# Reshaping a minibinder against a ferric uptake regulator

The target is the ferric uptake regulation protein of Sphaerotilus hippei, and the starting design is a 69-residue minibinder.

Target: MINNEREQIAFANLSWRPCDIANEINYHLLMLDVDQRLRDHGLKVTAPRVSVLDVLRQATGHLNADEVHARLGMAGLEIGRATVYRVLAQLEQVGLVQRSVLEAGRSVFEISRGPRHDHLVCTRCARVIDFSDAEIEARRIEAAGSKGFVVVDHRLVLLGHCAACRAVTGSV

Starting design: DEEEDEDEDDEDLEQILEDILAMFRFDIASYPDIEITRIDKNRFRVKDGNGNWYLVTVNGDDLTTEKIQ

Predicted starting complex, target first:
Amino acid sequence: MINNEREQIAFANLSWRPCDIANEINYHLLMLDVDQRLRDHGLKVTAPRVSVLDVLRQATGHLNADEVHARLGMAGLEIGRATVYRVLAQLEQVGLVQRSVLEAGRSVFEISRGPRHDHLVCTRCARVIDFSDAEIEARRIEAAGSKGFVVVDHRLVLLGHCAACRAVTGSV
Amino acid sequence: DEEEDEDEDDEDLEQILEDILAMFRFDIASYPDIEITRIDKNRFRVKDGNGNWYLVTVNGDDLTTEKIQ
């Protein structure tokens, strides 16, 4: 029985109010999805692994390890930096998380969603913008092939000045 | 015959080293040529592939890093 149209949970037997139930439903869906993804990749479900994935799923962009740690603390979780590094490494190893190396060797992380993105980095405000372009990909592979290489991975970071920073400083 | 001869440090050491390696891989680009030397229970001296030296302090599951050269 789906509903009595009030305070009904979507798939569990919890009572529901608009704001409380929405948060509870989102939490359950996130936890269930994360749990299954961990199992599908051969990892035991642990609180640190679930929590790091949850932080990365809620992020609208890329996070470095310190940002992941800070967000876990804001959620009230006592997970130290060593554990964050360990979990990120485990999640990357099994392919649940993608690591990108930006300028100065800094790593950022995101949930794996498919082929790797390239990055535009503003050297004045540090804004990172994702991009991907099939023609650029094809030309990289062709160029490498003309030198006898088979491409197995790539990382492209374009450094420059974003539109906002260019407007402030004129044209540079 | 003693069971808790307070030497669980060896098992913790392997995990601590892996955590240090992950930190350097993620935050410092020179991962492949890293040399780690234990100073004492909680402190490690790390040399990267560029000749920079770091002091890494471990306290529980927290890590802190200070460049020293």

The binder's first helix lies against a target helix, with binder Ala22, Met23, Phe26 and Asp27 gathered around target Tyr85. Binder Asp19 forms a salt bridge with target Arg86. Further along the binder, Asp61 in a loop and Asp62 and Leu63 in the fourth strand meet the target around Gly80 to Ala82.

All structures and outcomes here are computed predictions, untested by experiment. Each mutant is built from, and compared with, the running best.

## M23F+D27L+D61Q

Is M23F+D27L+D61Q favourable or unfavourable for binding?

Result: Strongly unfavourable, by prediction. The mutant has no reliable pose. In the starting design, binder Met23 and Asp27 rest on target Tyr85, while binder Asp61 hydrogen bonds to target Thr83 and the Gly80 backbone. Leucine cannot keep Asp27's hydrogen bond to Tyr85, and glutamine may be too long at 61, but the three effects cannot be separated.

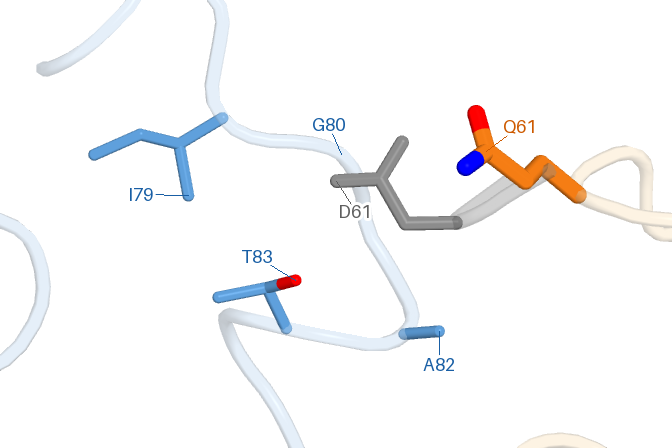
D61Q laid onto the earlier pose near target Gly80, Ala82 and Thr83, with the old side chain gray, the new one orange and target residues blue. Here and below, any dashes link polar atoms that lie close in one sampled model; the text goes by what most predictions agree on, which may be fewer bonds.

## D19H+F26Y+D61E

Does D19H+F26Y+D61E improve binding?

Result: No, a large regression is predicted. Again, no convincing complex emerges. Histidine removes the charge that pairs binder Asp19 with target Arg86. Tyrosine adds a hydroxyl where binder Phe26 nestles among target Tyr85, Leu88, Ala89, Arg99 and Phe109, and glutamate lengthens binder residue 61. Any of these could be responsible.

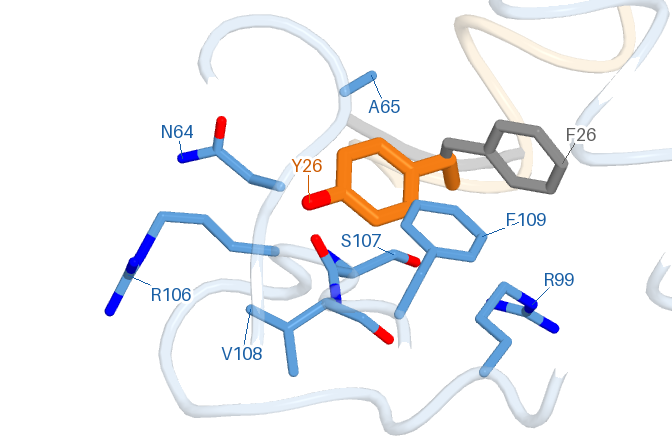
F26Y laid onto the earlier pose near target Arg99, Ser107 and Phe109.

## A22L

Is the A22L mutant a weaker or stronger partner?

Result: Stronger, the prediction suggests. In the binder's helix, Ala22 touches only target Tyr85, whereas leucine also reaches Arg86 and Ala89. The larger nonpolar side chain probably fills spare room along the target helix, outweighing binder Phe26's lost contact with target Leu88. This becomes the running best.

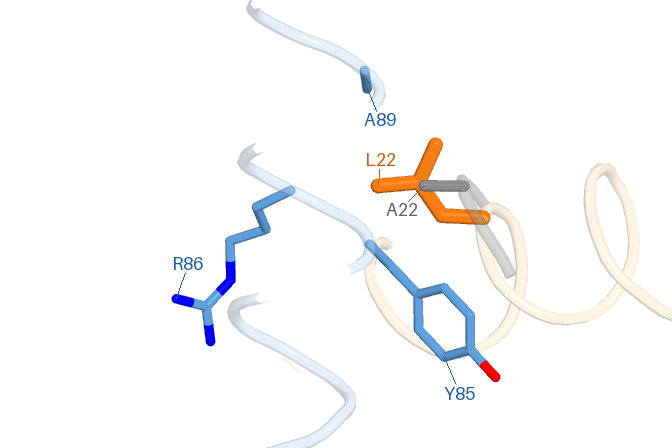
A22L beside target Tyr85, Arg86 and Ala89.

## Y31S+R38K

Could Y31S+R38K raise the affinity?

Result: No, predicted affinity is steady. Binder positions 31, in a loop, and 38, in the first strand, make no lasting target contact before or after, which likely explains the indifference. Neither substitution is kept.

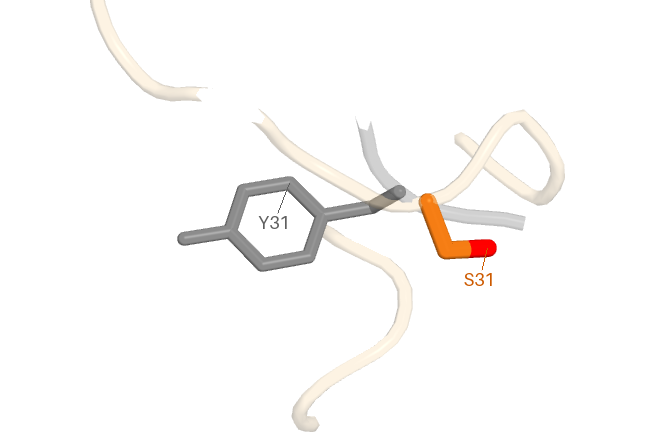
Y31S, with no target residue close enough to be drawn.

## D27H+T57I+L63I

If the binder carried D27H+T57I+L63I, would binding get stronger?

Result: No, it is expected to stay about the same. Histidine removes binder Asp27's like-charge encounter with target Asp66, but also loses hydrogen bonds to target Tyr85 and Arg106, so the effects may cancel. Binder Ile63 keeps leucine's contacts with target Ala82 and Tyr85 and adds Arg81, while binder position 57 stays off the interface. The running best stands.

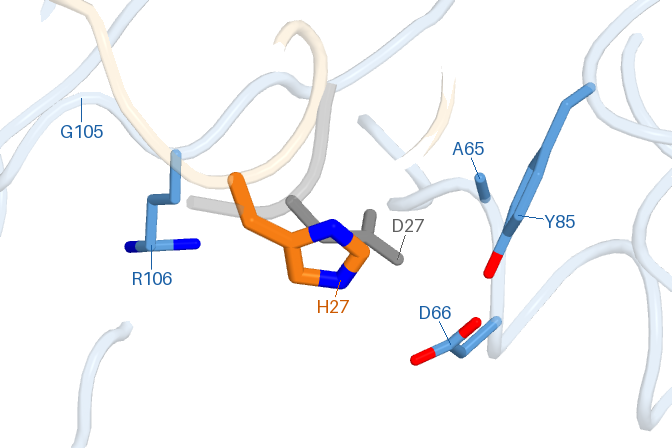
D27H near target Asp66, Tyr85 and Arg106.

## D61I+L63I

Does D61I+L63I help or hurt binding?

Result: It hurts badly in the model. Binder Asp61 hydrogen bonds along target Gly80 to Thr83 and, in the running best, pairs with Arg86. Isoleucine merely rests on Gly80. Binder Ile63 also loses touch with target Tyr85, but L63I was tolerated in the previous mutant, so losing the aspartate's polar network is the likelier cause.

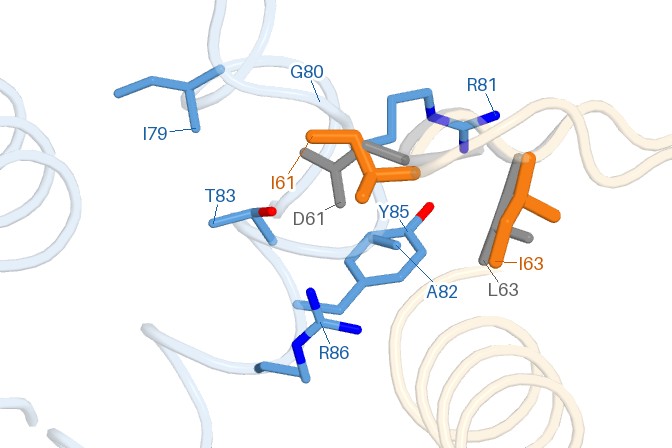
D61I+L63I beside target Gly80, Arg81, Ala82 and Thr83.

## L22I+F26V+D62N

Is L22I+F26V+D62N an improvement?

Result: No, predicted binding falls sharply. No dependable pose is found. Valine cannot span the surface that binder Phe26 covers, and both it and isoleucine are beta-branched, which helices tend to disfavour. Binder Asp62 only grazes the target in the running best, so the two helix substitutions are the more plausible culprits.

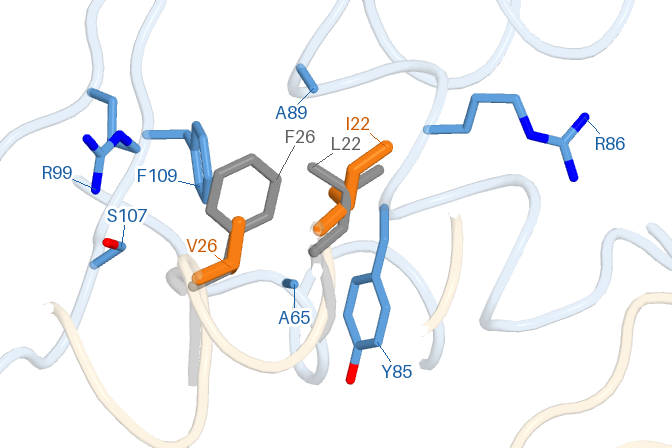
F26V and L22I with target Tyr85, Ala89, Arg99 and Phe109.

## D61L+D62R

Does D61L+D62R make a weaker or stronger partner?

Result: Much weaker, according to the model. It cannot place this mutant with confidence. Leucine at binder position 61 has no side-chain hydrogen bonds to offer, and arginine at 62 brings positive charge near target Arg81. Both plausibly clash with the needs of this polar, basic patch.

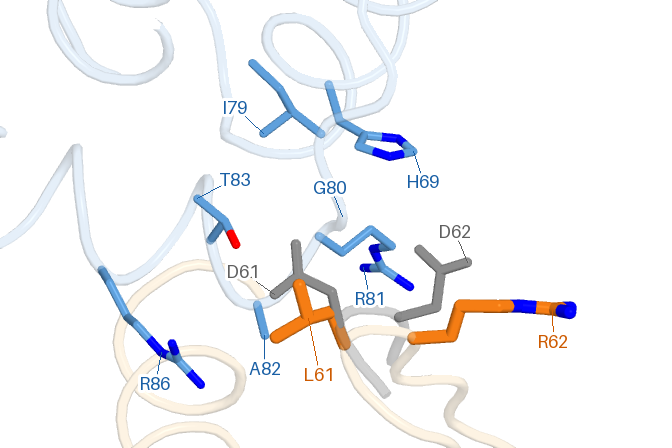
D61L+D62R with target Gly80, Arg81, Thr83 and Arg86.

## L22V+D27Y

Would L22V+D27Y improve affinity?

Result: No, predicted affinity drops. Binder Val22 reaches only target Tyr85, giving up Arg86 and Ala89. Binder Tyr27 gains hydrogen bonds to target Asp66 but loses the one to Tyr85, and binder Leu63 slips off that ring too. The loss fits a need for reach at 22, though valine is not tested alone.

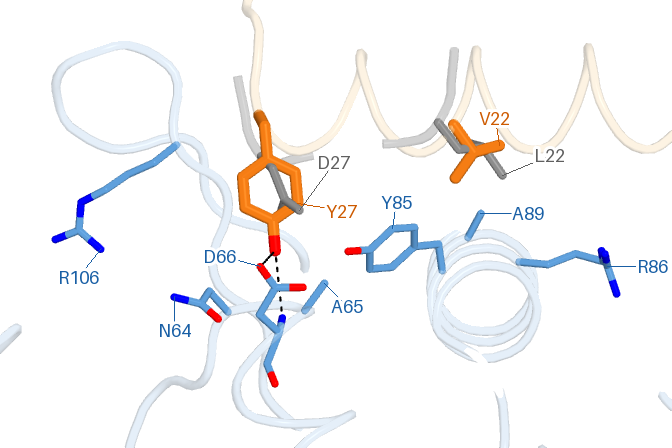
D27Y+L22V near target Asp66, Tyr85, Arg86 and Ala89.

## R25K+D27H+I28H

With R25K+D27H+I28H, would the binder hold more tightly?

Result: Yes, binding is predicted to strengthen. Binder His27 now hydrogen bonds to target Asp66, replacing a like-charge pairing, and still lies against Tyr85. Binder Lys25 remains near the positive target Arg99, and binder His28 just brushes target Gly105. Relief of repulsion at 27 may help, but D27H appeared earlier in a neutral mutant, so credit belongs to the set. All three join the running best.

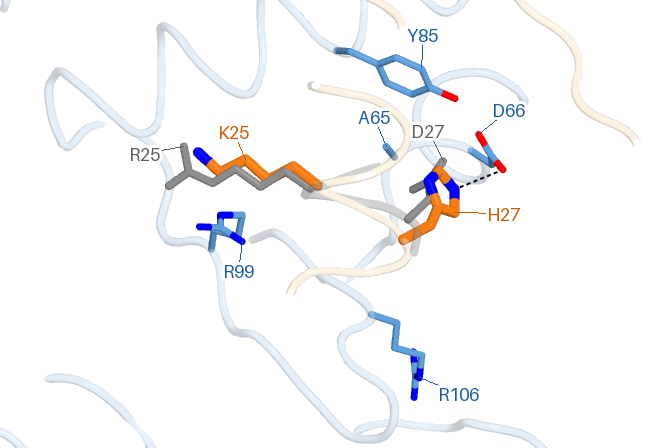
D27H and R25K near target Asp66, Tyr85 and Arg99.

## D19E+D62A

Is D19E+D62A good or bad for binding?

Result: Very bad, by prediction. The mutant lacks a credible pose. In the running best, binder Asp19 pairs with target Arg86 and binder Asp62 with target Arg81. Alanine erases the latter salt bridge, while glutamate keeps its charge but may overshoot the former.

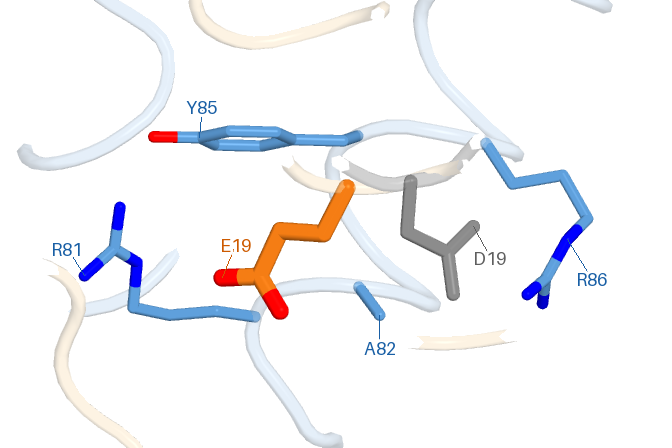
D19E with target Ala82, Tyr85 and Arg86.

## K25R+D61N

Does K25R+D61N represent an improvement?

Result: No, the model shows a regression. Binder Arg25 gains a salt bridge with target Glu92 but stays close to Arg99. Binder Asn61 keeps the backbone-to-backbone bonds with target Arg81 and Ala82 and gains a hydrogen bond to Arg86, yet loses those to Gly80 and Thr83. This hints that aspartate's charge matters as well as its size, although position 25 may contribute.

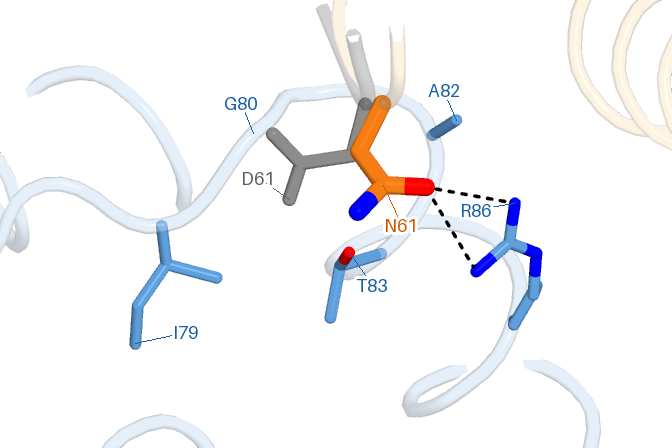
D61N near target Gly80, Thr83 and Arg86.

## D62L+L63F

Is the D62L+L63F mutant a weaker or stronger partner?

Result: Weaker, the computation indicates. Binder Leu62 loses the salt bridge to target Arg81 and all steady contact. Binder Phe63 makes a backbone hydrogen bond to Arg81 but no longer sits against target Ala82 and Tyr85, perhaps because the ring is too bulky.

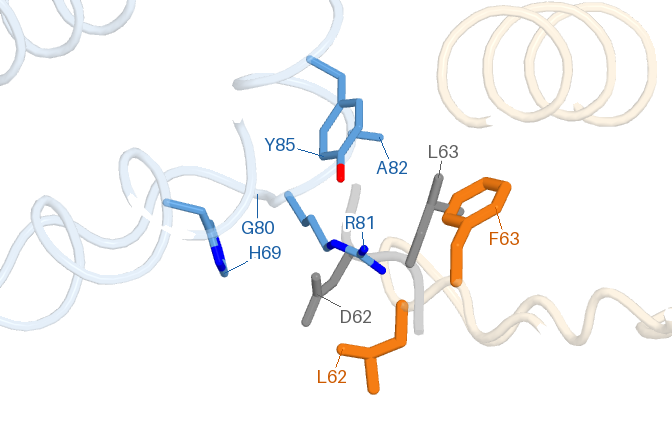
L63F+D62L near target Arg81, Ala82 and Tyr85.

## A29G+T65S

Can A29G+T65S lift the affinity?

Result: Yes, predicted affinity improves. In the loop after the binder's helix, Ala29 only skims target Gly105, whereas glycine forms a backbone-to-backbone hydrogen bond with it, possibly thanks to its flexibility. Binder His27 switches its hydrogen bond from target Asp66 to Tyr85. Binder position 65 makes no steady contact either way, so A29G is the likelier contributor. Both enter the running best.

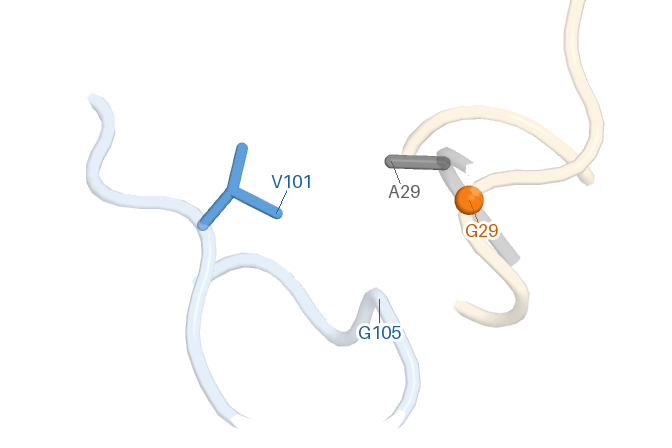
A29G beside target Val101 and Gly105.

## L22P+H27E

If the binder carried L22P+H27E, would binding strengthen?

Result: No, it is expected to weaken greatly. Proline at binder position 22 loses target Arg86 and probably strains the helix. Binder Glu27 gains a salt bridge with target Arg106 but puts negative charge back beside Asp66. Binder Asp62 also loses its hold on target Arg81. Neither substitution is kept.

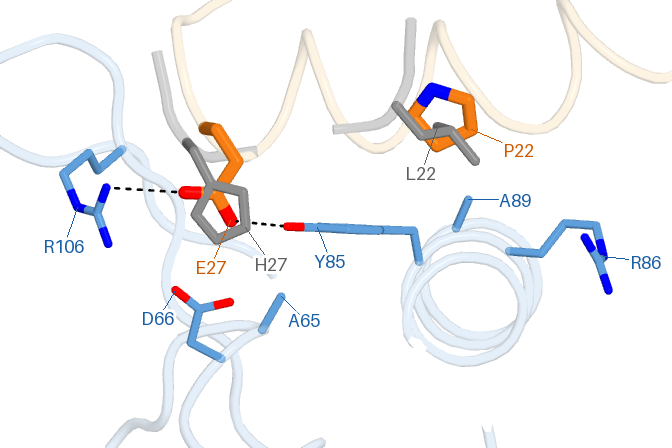
H27E+L22P near target Asp66, Tyr85, Ala89 and Arg106.

## What this target wants

The overall best design carries A22L+R25K+D27H+I28H+A29G+T65S. It has a confidently modelled interface and is predicted to bind far better than the start.

Final design: DEEEDEDEDDEDLEQILEDILLMFKFHHGSYPDIEITRIDKNRFRVKDGNGNWYLVTVNGDDLTSEKIQ

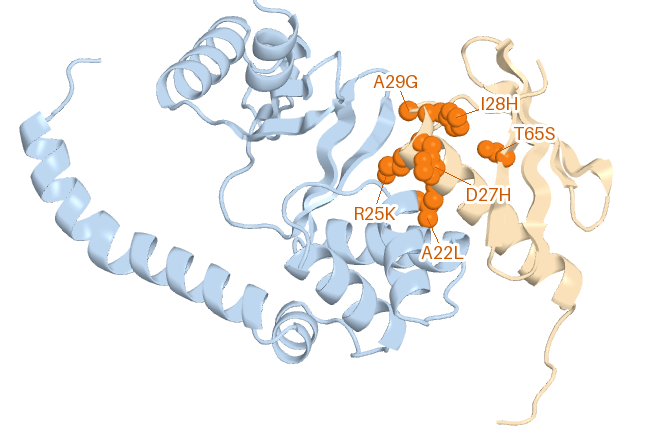
The final complex, with the target pale blue, the binder pale orange and side chains that differ from the start as orange spheres.

The predictions favour nonpolar packing around target Tyr85: leucine at binder position 22, supported by Met23, Phe26 and Leu63, where isoleucine also seems tolerated. Only Leu22's benefit is isolated, so the other preferences are inferences from combined substitutions.

At the edge of that patch, the favoured binder has histidine at 27, between target Asp66 and Tyr85, alongside Lys25 and His28. Glycine at 29 lets its backbone meet target Gly105.

The predictions also favour short acidic side chains at binder positions 19, 61 and 62, serving target Arg86, the Gly80 to Thr83 stretch and Arg81 respectively. Every mutant that replaces one of these aspartates fares worse. They likewise argue against replacing binder Phe26, putting proline or beta-branched residues at 22, or placing a bulky ring at 63.